# Antibody variants against a Crocosphaera acetyltransferase

The target is a GNAT-family acetyltransferase from Crocosphaera watsonii, a Syn7942_2240 homolog.

Target sequence, possibly a single domain: MCYEIVEQFNAAQIEDLCELYKLSWWGDDRQIPDIKIMLDNSDINLGICEKKSQKLVGFTRVLTDYIYRATIYVIIN

Starting antibody Fv, with heavy (H:) and light (L:) chains each numbered sequentially: VH: QVQLQQSGPRLVRPSQTLSLTCAISGDSISSGYNEWSWIRQSPSRGLEWLGRTWVRSKWENDYAVSVKSRITVNPDTSRNQFTLQLNSVTPEDTALYYCARIGDNGEYLLNTFDYWGQGTLVTVSS VL: QSALTQPASVSGSPGQSITISCTGTSSAVKKLKYVSWYQQHPDKAPKVLLYEDSKRPSGVSSRFSGSKSGNTASLTISGLQAEDQADYHCSSQLTTSEYVFGGGTKLTVL

Predicted complex (target, then binder):
């Protein structure tokens, strides 16, 4: 299985991200509008996509001041 | 080959609703990673994205802030087409209207309008 | 006007290279996302030249190249030919819910 890293997502991949959160072991049930707000307000967004299907299967986001601190959030299925 | 074919009236009176249709061949409107958009072009504003529709779990829409109060984009899965409705038009809505797809064309072209309709010049005039 | 600013026109002679810029305005664009470029000949729909800042779809000449630095994306056309005379548009996402186009650039080949 070949993978590609992307820095932004189309509408269908945002739905895949919603599914990643729902399937997490802690049962995160974020809704699409909140995911969009989260992405728009994160400093760095990185996704891992299956190259053939374009399905988003991994995600990380970083909140940073670009000087002293970065907080990293990760979800992978 | 994916092809987008537009239809609809070319003259609309002020305060009426502009309605256009985009018929899709060579692809399904329900294809899982595609988005279907309307874009217009005028000398004063250039290309202007108006809105999109797509489906994964259910049909969704996003609209440009500038037209959000007046626009509706509707899919029609049985006819494999989607429509634009723009309410309360004025002469400033006179433009060349395009439908366009964001999708996978056998290459990784996410967030790129890879297929466009032929364009429909709509004049809003008394 | 648009959140993406392009020069209104550029010109060059056959065989030369030219560059068209696409800059996110500081008031509308915090971080310029992936940029796509489109070529539009008169009376035709736009056609994709580049996506994801610098990638070329199959069938697009290697004379077209792209880059992005900070809030500015650039399209470079090397070895200018008469058929390159057209309008050129950049596009990007303003937010996850909204796309935007630059004002467009008319390229004249002299």
């Amino acid at each position: 299985m070949c993978y590609e890293i992307v820095e932004q997502f189309n509408a269908a991949q945002i739905e895949d991200l919603c599914e990643l959160y729902k399937l997490s072991w802690w049962g995160d049930d974020r809704q699409i509008p909140d995911i969009k707000i989260m992405l728009d307000n994160s400093d760095i967004n990185l996704g891992i996509c299956e190259k053939k299907s374009q399905k988003l299967v991994g995600f990380t986001r970083v909140l940073t001041d670009y000087i002293y601190r970065a907080t990293i959030y990760v979800i992978i299925n | 080959q994916v092809q987008l074919q537009q239809s609809g009236p070319r003259l609309v009176r002020p305060s009426q609703t502009l309605s256009l249709t985009c018929a899709i061949s060579g692809d399904s409107i329900s294809s899982g990673y595609n988005e279907w958009s309307w874009i217009r072009q005028s000398p004063s504003r250039g290309l202007e994205w108006l809105g999109r529709t797509w489906v994964r779990s259910k049909w969704e829409n996003d609209y440009a802030v500038s037209v959000k109060s007046r626009i509706t984009v509707n899919p029609d899965t049985s006819r494999n087409q989607f429509t634009l409705q723009l309410n309360s038009v004025t002469p400033e809505d006179t433009a060349l209207y395009y439908c366009a797809r964001i999708g996978d064309n056998g290459e990784y072209l996410l967030n790129t309008f890879d297929y466009w309709g032929q364009g429909t010049l709509v004049t809003v005039s008394s | 006007q648009s959140a993406l600013t392009q020069p209104a026109s550029v010109s060059g002679s056959p065989g030369q290279s030219i560059t068209i810029s696409c800059t996110g305005t500081s008031s509308a664009v915090k971080k310029l996302k992936y940029v796509s470029w489109y070529q539009q000949h008169p009376d035709k729909a736009p056609k994709v030249l580049l996506y994801e800042d610098s990638k070329r779809p199959s069938g697009v000449s290697s004379r077209f190249s792209g880059s992005k630095s900070g809030n500015t994306a650039s399209l470079t056309i090397s070895g200018l030919q008469a058929e390159d005379q057209a309008d050129y548009h950049c596009s990007s996402q303003l937010t996850t819910s909204e796309y935007v186009f630059g004002g467009g650039t008319k390229l004249t080949v002299l």

All structures and binding outcomes here are computed predictions, not measurements.

## 1. H:Tyr33Phe, H:Arg56Gln and H:Tyr108His

The starting design is the first template. H:Tyr33 hydrogen-bonds to target Asp16, H:Arg56 forms a salt bridge with it, and H:Tyr108 lies against target Glu4, Val6 and Gln54. With these changes installed, the binder is predicted to be inferior. It has no reliable bound position, plausibly because Asp16 loses both a hydroxyl partner and a countercharge.

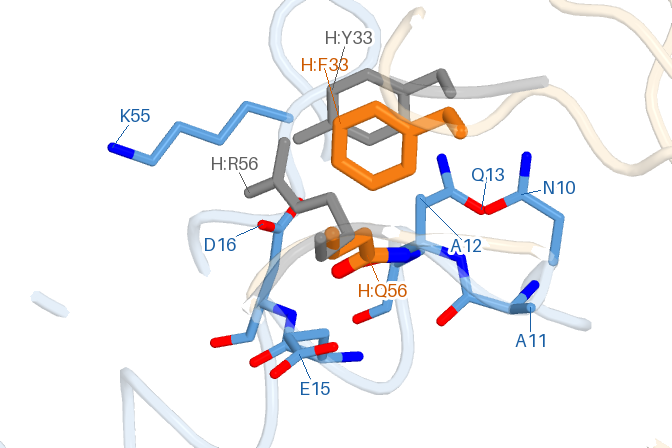
H:Tyr33Phe and H:Arg56Gln overlaid on the template's pose near target Asp16, with old side chains gray, new ones orange and target residues blue. Dashes in these pictures mark polar contacts in a single prediction; the text follows the consensus of the predictions, so the two can differ.

## 2. H:Gly32Tyr, H:Arg56Leu and L:Tyr34Arg

H:Gly32 grazes target Ala12, H:Arg56 pairs with target Asp16, and L:Tyr34 hydrogen-bonds to target Glu7 and Gln8. Together, the changes give looser predicted binding than the template. No trustworthy complex emerges. Losing the salt bridge is a candidate cause, though any of the three changes could contribute.

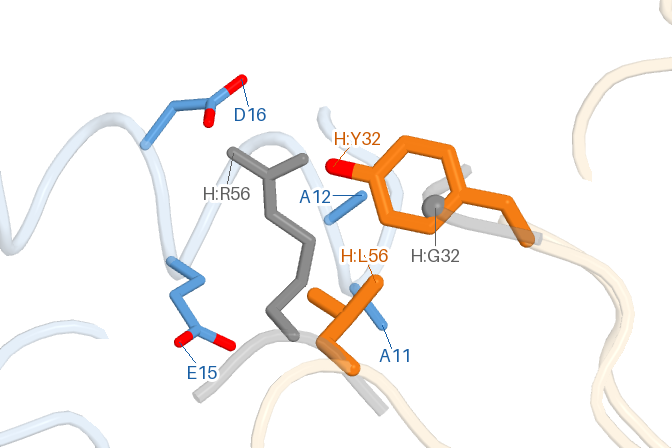
H:Arg56Leu and H:Gly32Tyr with target Ala12, Glu15 and Asp16.

## 3. L:Thr96Tyr

In CDR-L3, L:Thr96 touches target Ile14, Lys36 and Leu39 and hydrogen-bonds to Asp40. The tyrosine variant brings no predicted gain or loss, so the template stays. The larger ring reaches target Gln8 and Phe9 but gives up the Asp40 hydrogen bonds, apparently an even trade.

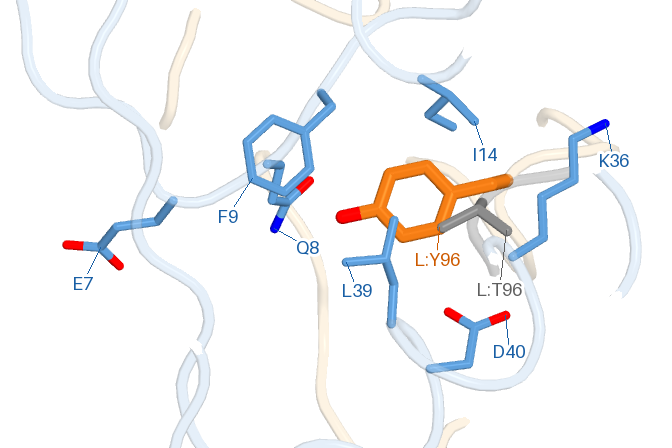
L:Thr96Tyr among target Gln8, Phe9, Ile14, Leu39 and Asp40.

## 4. H:Asn105Ser

H:Asn105, in CDR-H3, has no consistent contact with the target. With serine installed, the binder is expected to be weaker. Its placement becomes uncertain, and no lost contact explains why.

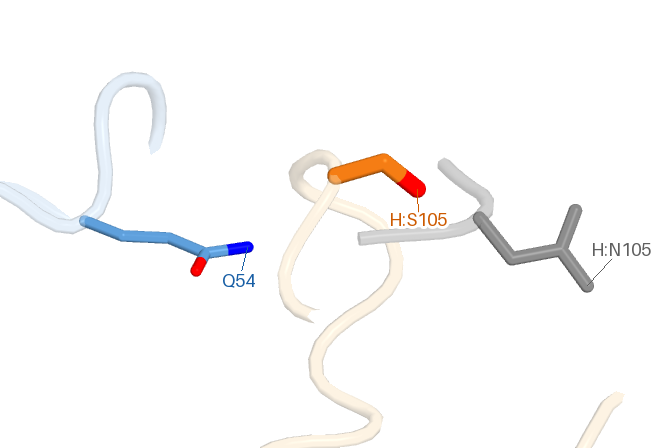
H:Asn105Ser overlaid on the template's pose, with target Gln54.

## 5. H:Tyr33Leu and H:Arg52His

H:Tyr33 nestles among target Ala12, Gln13, Asp16, Gln54 and Lys55, while H:Arg52 sits near the similarly positive target Lys36. This pair is modelled as binding more loosely than the template, without a dependable pose. Any relief of charge repulsion may be outweighed by losing the tyrosine's broad ring and hydroxyl.

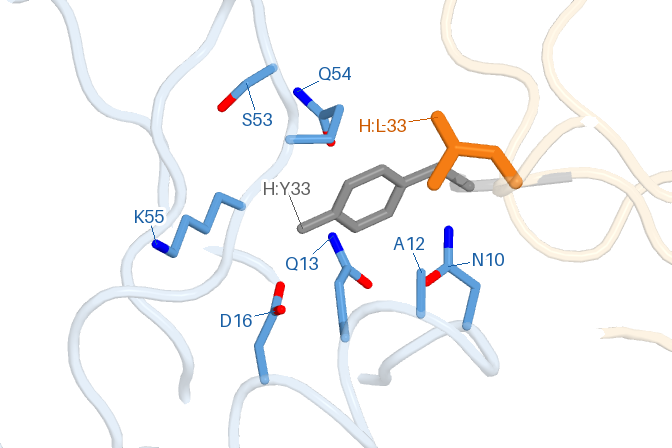
H:Tyr33Leu with target Ala12, Gln13, Asp16, Gln54 and Lys55.

## 6. H:Arg56Leu and L:Lys33Asp

H:Arg56 and L:Lys33 form salt bridges with target Asp16 and Asp40, respectively. The variant is one to drop, with poorer predicted binding and no settled pose. Charge offers a likely reason: leucine cannot pair with Asp16, and the new aspartate could repel Asp40.

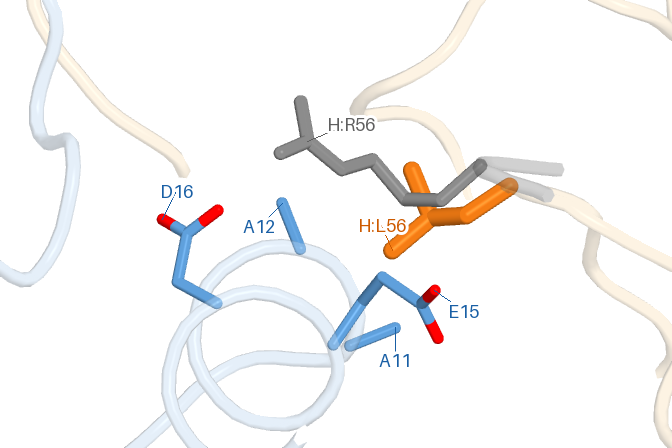
H:Arg56Leu with target Ala12, Glu15 and Asp16.

## 7. H:Tyr108Lys and L:Tyr34Asn

H:Tyr108 covers target Glu4, Val6 and Gln54, while L:Tyr34 hydrogen-bonds to target Glu7 and Gln8. With both replaced, the binder is predicted to be equivalent, and the template stays.

H:Lys108 forms a salt bridge with target Glu4 as L:Lys55 loses its own. L:Asn34 touches target Gln8 without hydrogen bonding, and H:Leu109 gains contacts with target Asn10 and Gln54. Gains and losses seem to cancel.

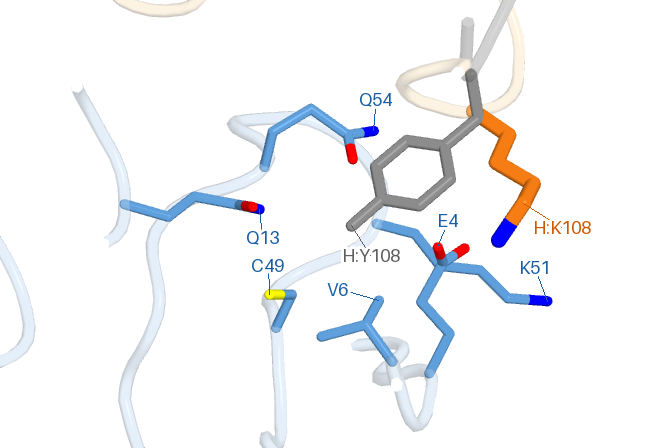
H:Tyr108Lys with target Glu4, Val6 and Gln54.

## 8. H:Glu35Asp

H:Glu35, in CDR-H1, touches target Ala11 and hydrogen-bonds to its backbone. Aspartate here makes a looser predicted binder than the template, with no convincing bound position. Because the charge is unchanged and the side chain is one carbon shorter, reach is probably what matters.

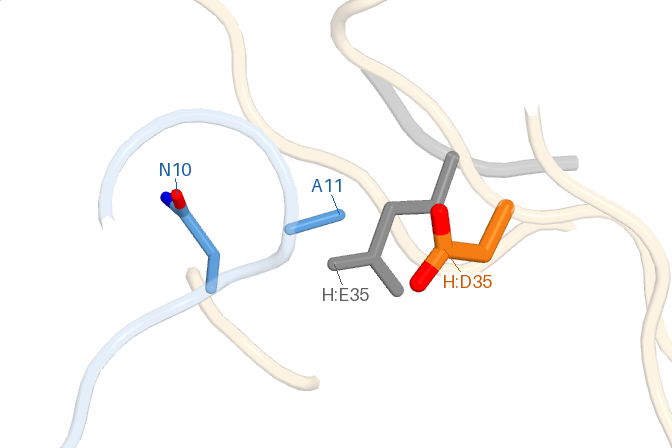
H:Glu35Asp with target Asn10 and Ala11.

## 9. H:Tyr33Val, H:Glu35Asp and H:Ser57Gly

The three original residues hydrogen-bond to one target helix, at Asp16, Ala11 and Glu15, respectively. This variant is discarded, since it is computed to bind worse. Its geometry is unresolved. H:Glu35Asp is unfavorable alone and could suffice, while the other changes remove two hydroxyls that served the same helix.

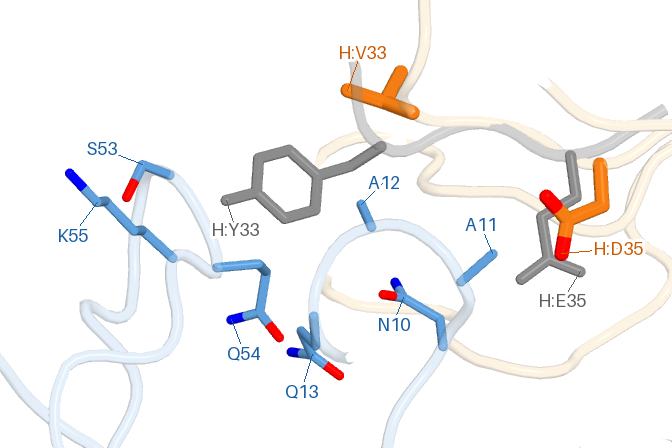
H:Tyr33Val and H:Glu35Asp with target Ala11, Ala12 and Gln54.

## 10. H:Asp104Glu and L:Ser97Arg

H:Asp104 hydrogen-bonds to target Gln54, and L:Ser97 to target Lys36. With both longer side chains installed, the binder is predicted to be inferior and cannot be placed reliably. Arginine may repel Lys36, or glutamate may crowd Gln54; this mutant cannot separate the two.

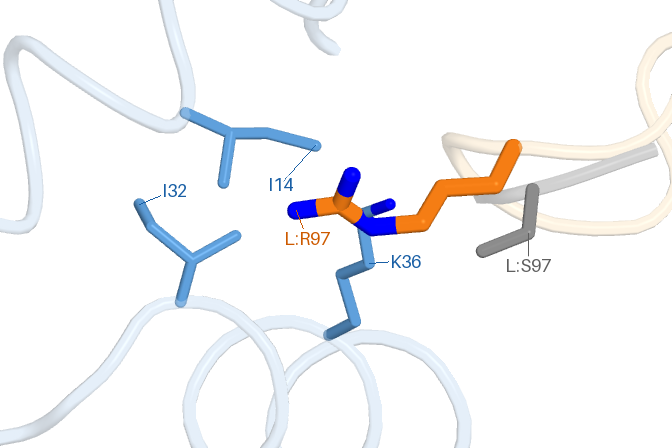
L:Ser97Arg overlaid on the template's pose, with target Ile14, Ile32 and Lys36.

## 11. H:Asp104Gly, H:Asn105Ser and L:Thr96Tyr

H:Asp104 bonds to target Gln54, H:Asn105 lacks a steady target partner, and L:Thr96 bonds to target Asp40. The combination is predicted to bind far more tightly than the template and replaces it.

The pose shifts. H:Gly104 hardly meets the target, but H:Ser105 hydrogen-bonds to target Glu4 and Gln13 and, through its backbone, Gln54. H:Gly106 and H:Asn111 gain hydrogen bonds to target Glu4 and Phe9, respectively, while L:Tyr96 rests against target Phe9, Ile14 and Leu39.

Alone, the serine was unfavorable and the tyrosine neutral. Glycine may let CDR-H3 bend so that serine finds its partners, but it is never tested alone, so the credit belongs to the combination.

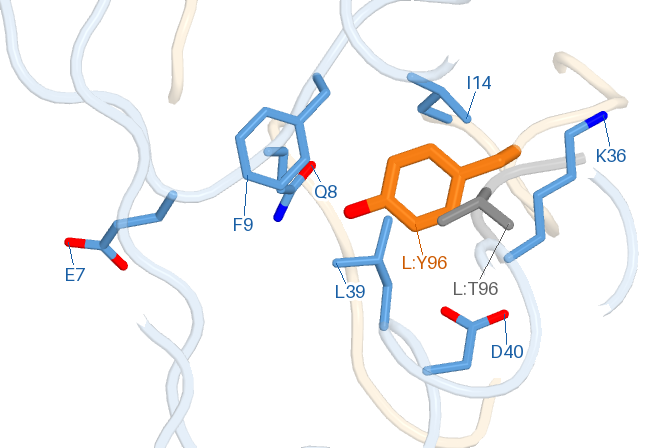
L:Thr96Tyr with target Phe9, Ile14, Lys36, Leu39 and Asp40.

## 12. H:Asn34Leu

H:Asn34, in CDR-H1, only brushes target Gln54. The leucine variant is a keeper, with better predicted binding, and becomes the template. H:Leu34 has no lasting target contact, so the interface does not explain the gain; it might support the loop from within.

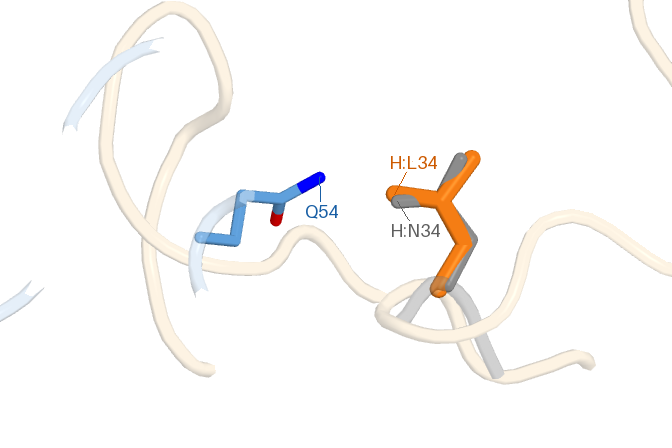
H:Asn34Leu with target Gln54.

## 13. H:Glu60Ser and L:Ser97Gly

H:Glu60 lightly touches target Glu15, and L:Ser97 hydrogen-bonds to target Lys36. With both changes installed, the binder is predicted to be superior and becomes the template.

H:Ser60 still grazes Glu15, perhaps with less repulsion now that its charge is gone. L:Gly97 loses its bond, while neighboring L:Tyr96 gains packing against target Gln8 and Phe9 and leaves Asp40. Either change could be responsible.

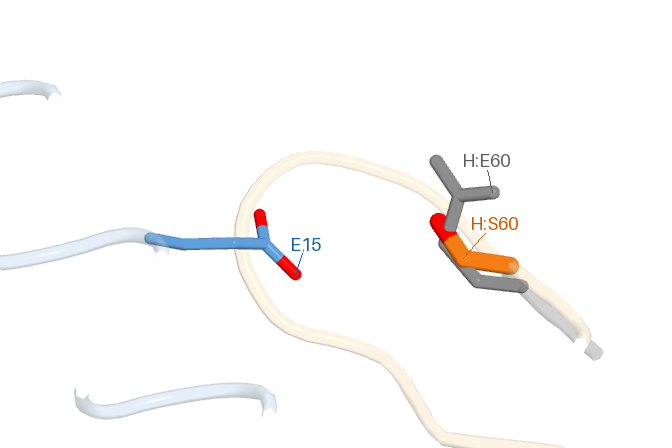
H:Glu60Ser with target Glu15.

## 14. H:Asn111Met

H:Asn111, in CDR-H3, hydrogen-bonds to the backbone of target Phe9 and touches Asn10. Methionine gives looser predicted binding than the template. It lies against target Gln8 and Asn10 but loses the hydrogen bond, which seems to matter more than the contacts regained elsewhere.

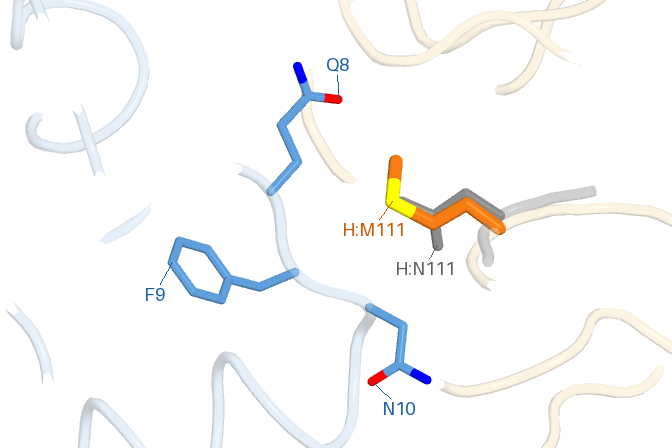
H:Asn111Met with target Gln8, Phe9 and Asn10.

## 15. H:Arg56Leu

H:Arg56, in CDR-H2, lies along target Ala12 and Glu15 and pairs with Asp16, despite the nearby positive Lys55. This variant is dropped, with far worse predicted binding. Leucine keeps the packing but loses the salt bridge, and H:Ser57 loses its backbone bond to Glu15. Made alone, the change suggests that packing cannot substitute for charge here.

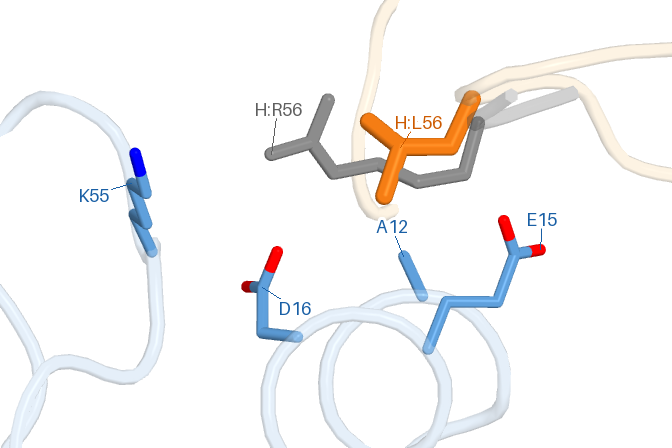
H:Arg56Leu with target Ala12, Glu15, Asp16 and Lys55.

## 16. H:Trp54Tyr, H:Arg56Leu and H:Gly104Asn

H:Trp54 touches target Ala11 and hydrogen-bonds to Glu15, H:Arg56 pairs with target Asp16, and H:Gly104 skims target Asn10 and Gln54. With all three replaced, the binder is expected to be far weaker. No credible pose remains. H:Arg56Leu could account for the drop, so little follows about the other two changes.

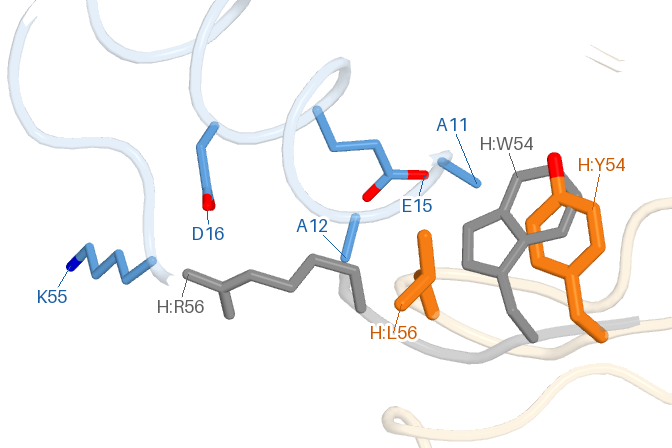
H:Arg56Leu and H:Trp54Tyr with target Ala11, Glu15 and Asp16.

## 17. H:Trp54Leu and L:Tyr34His

H:Trp54 contacts target Ala11 and Glu15, while L:Tyr34 touches target Gln8 and bonds to it through its own backbone. The mutant is modelled as binding about as tightly as the template, which stays.

H:Leu54 covers target Ala11 and Ala12, and a new salt bridge from H:Arg56 to Glu15 may offset the lost tryptophan hydrogen bond. L:His34 preserves both Gln8 contacts.

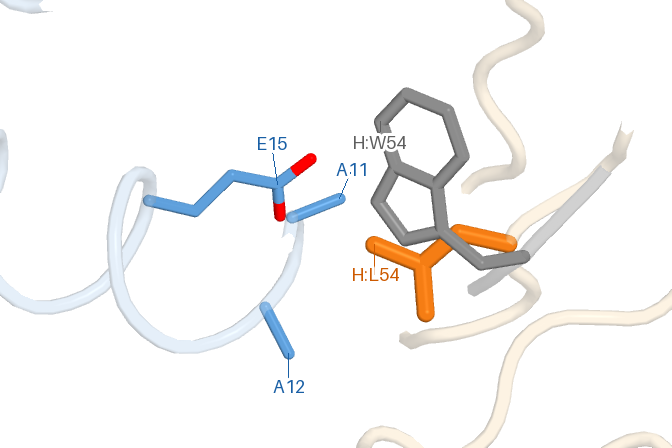
H:Trp54Leu with target Ala11, Ala12 and Glu15.

## 18. H:Glu35Tyr

H:Glu35 hydrogen-bonds to the backbone of target Ala11, at the start of a helix. The tyrosine variant is rejected, with far worse predicted binding and no reliable placement. Helix starts expose backbone NH groups that suit a carboxylate, and a bulky, neutral ring probably fits poorly there.

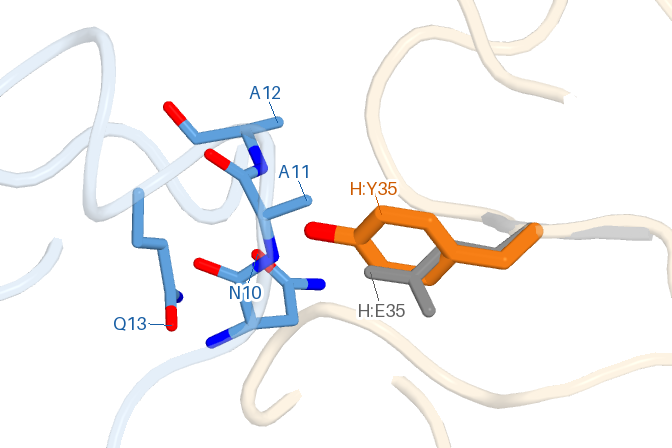
H:Glu35Tyr overlaid on the template's pose, with target Asn10, Ala11 and Ala12.

## The best design and what the target favors

Mutant 13 ranks highest and is predicted to bind far better than the start. It carries H:Asn34Leu, H:Glu60Ser, H:Asp104Gly, H:Asn105Ser, L:Thr96Tyr and L:Ser97Gly.

Final sequence: VH: QVQLQQSGPRLVRPSQTLSLTCAISGDSISSGYLEWSWIRQSPSRGLEWLGRTWVRSKWSNDYAVSVKSRITVNPDTSRNQFTLQLNSVTPEDTALYYCARIGGSGEYLLNTFDYWGQGTLVTVSS VL: QSALTQPASVSGSPGQSITISCTGTSSAVKKLKYVSWYQQHPDKAPKVLLYEDSKRPSGVSSRFSGSKSGNTASLTISGLQAEDQADYHCSSQLTYGEYVFGGGTKLTVL

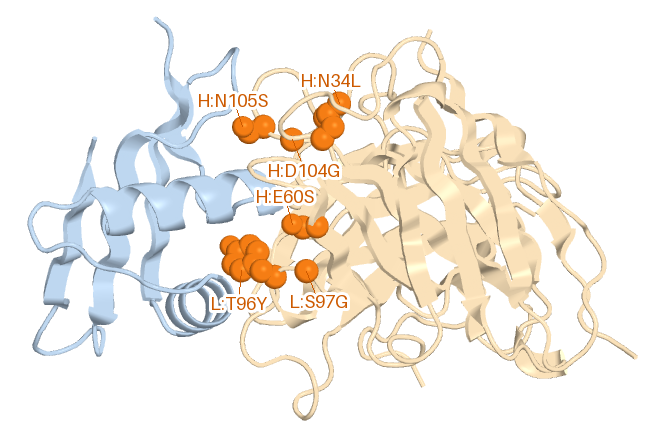
The final complex, with the target pale blue, the binder pale orange and side chains differing from the start as orange spheres.

The predictions favor precise polar partners for the target helix spanning Ala11 to Asp16. The clearest are positive H:Arg56 for Asp16 and H:Glu35, long enough to reach the Ala11 backbone. H:Tyr33 adds a broad ring and another bond to Asp16, though it is only tested alongside other changes.

In CDR-H3, they favor H:Gly104 together with small, polar H:Ser105, which faces target Glu4, Gln13 and Gln54, plus the amide of H:Asn111 at the Phe9 backbone. On the light chain, L:Lys33 pairs with target Asp40, and L:Tyr96 covers the hydrophobic target residues Phe9, Ile14 and Leu39. H:Trp54, H:Tyr108 and L:Tyr34 appear more tolerant, at least in certain pairings.

The changes to avoid, by these predictions, are removing the charge of H:Arg56, shortening or enlarging H:Glu35, trading the hydrogen bond of H:Asn111 for hydrophobic bulk, and introducing H:Ser105 without its accompanying changes.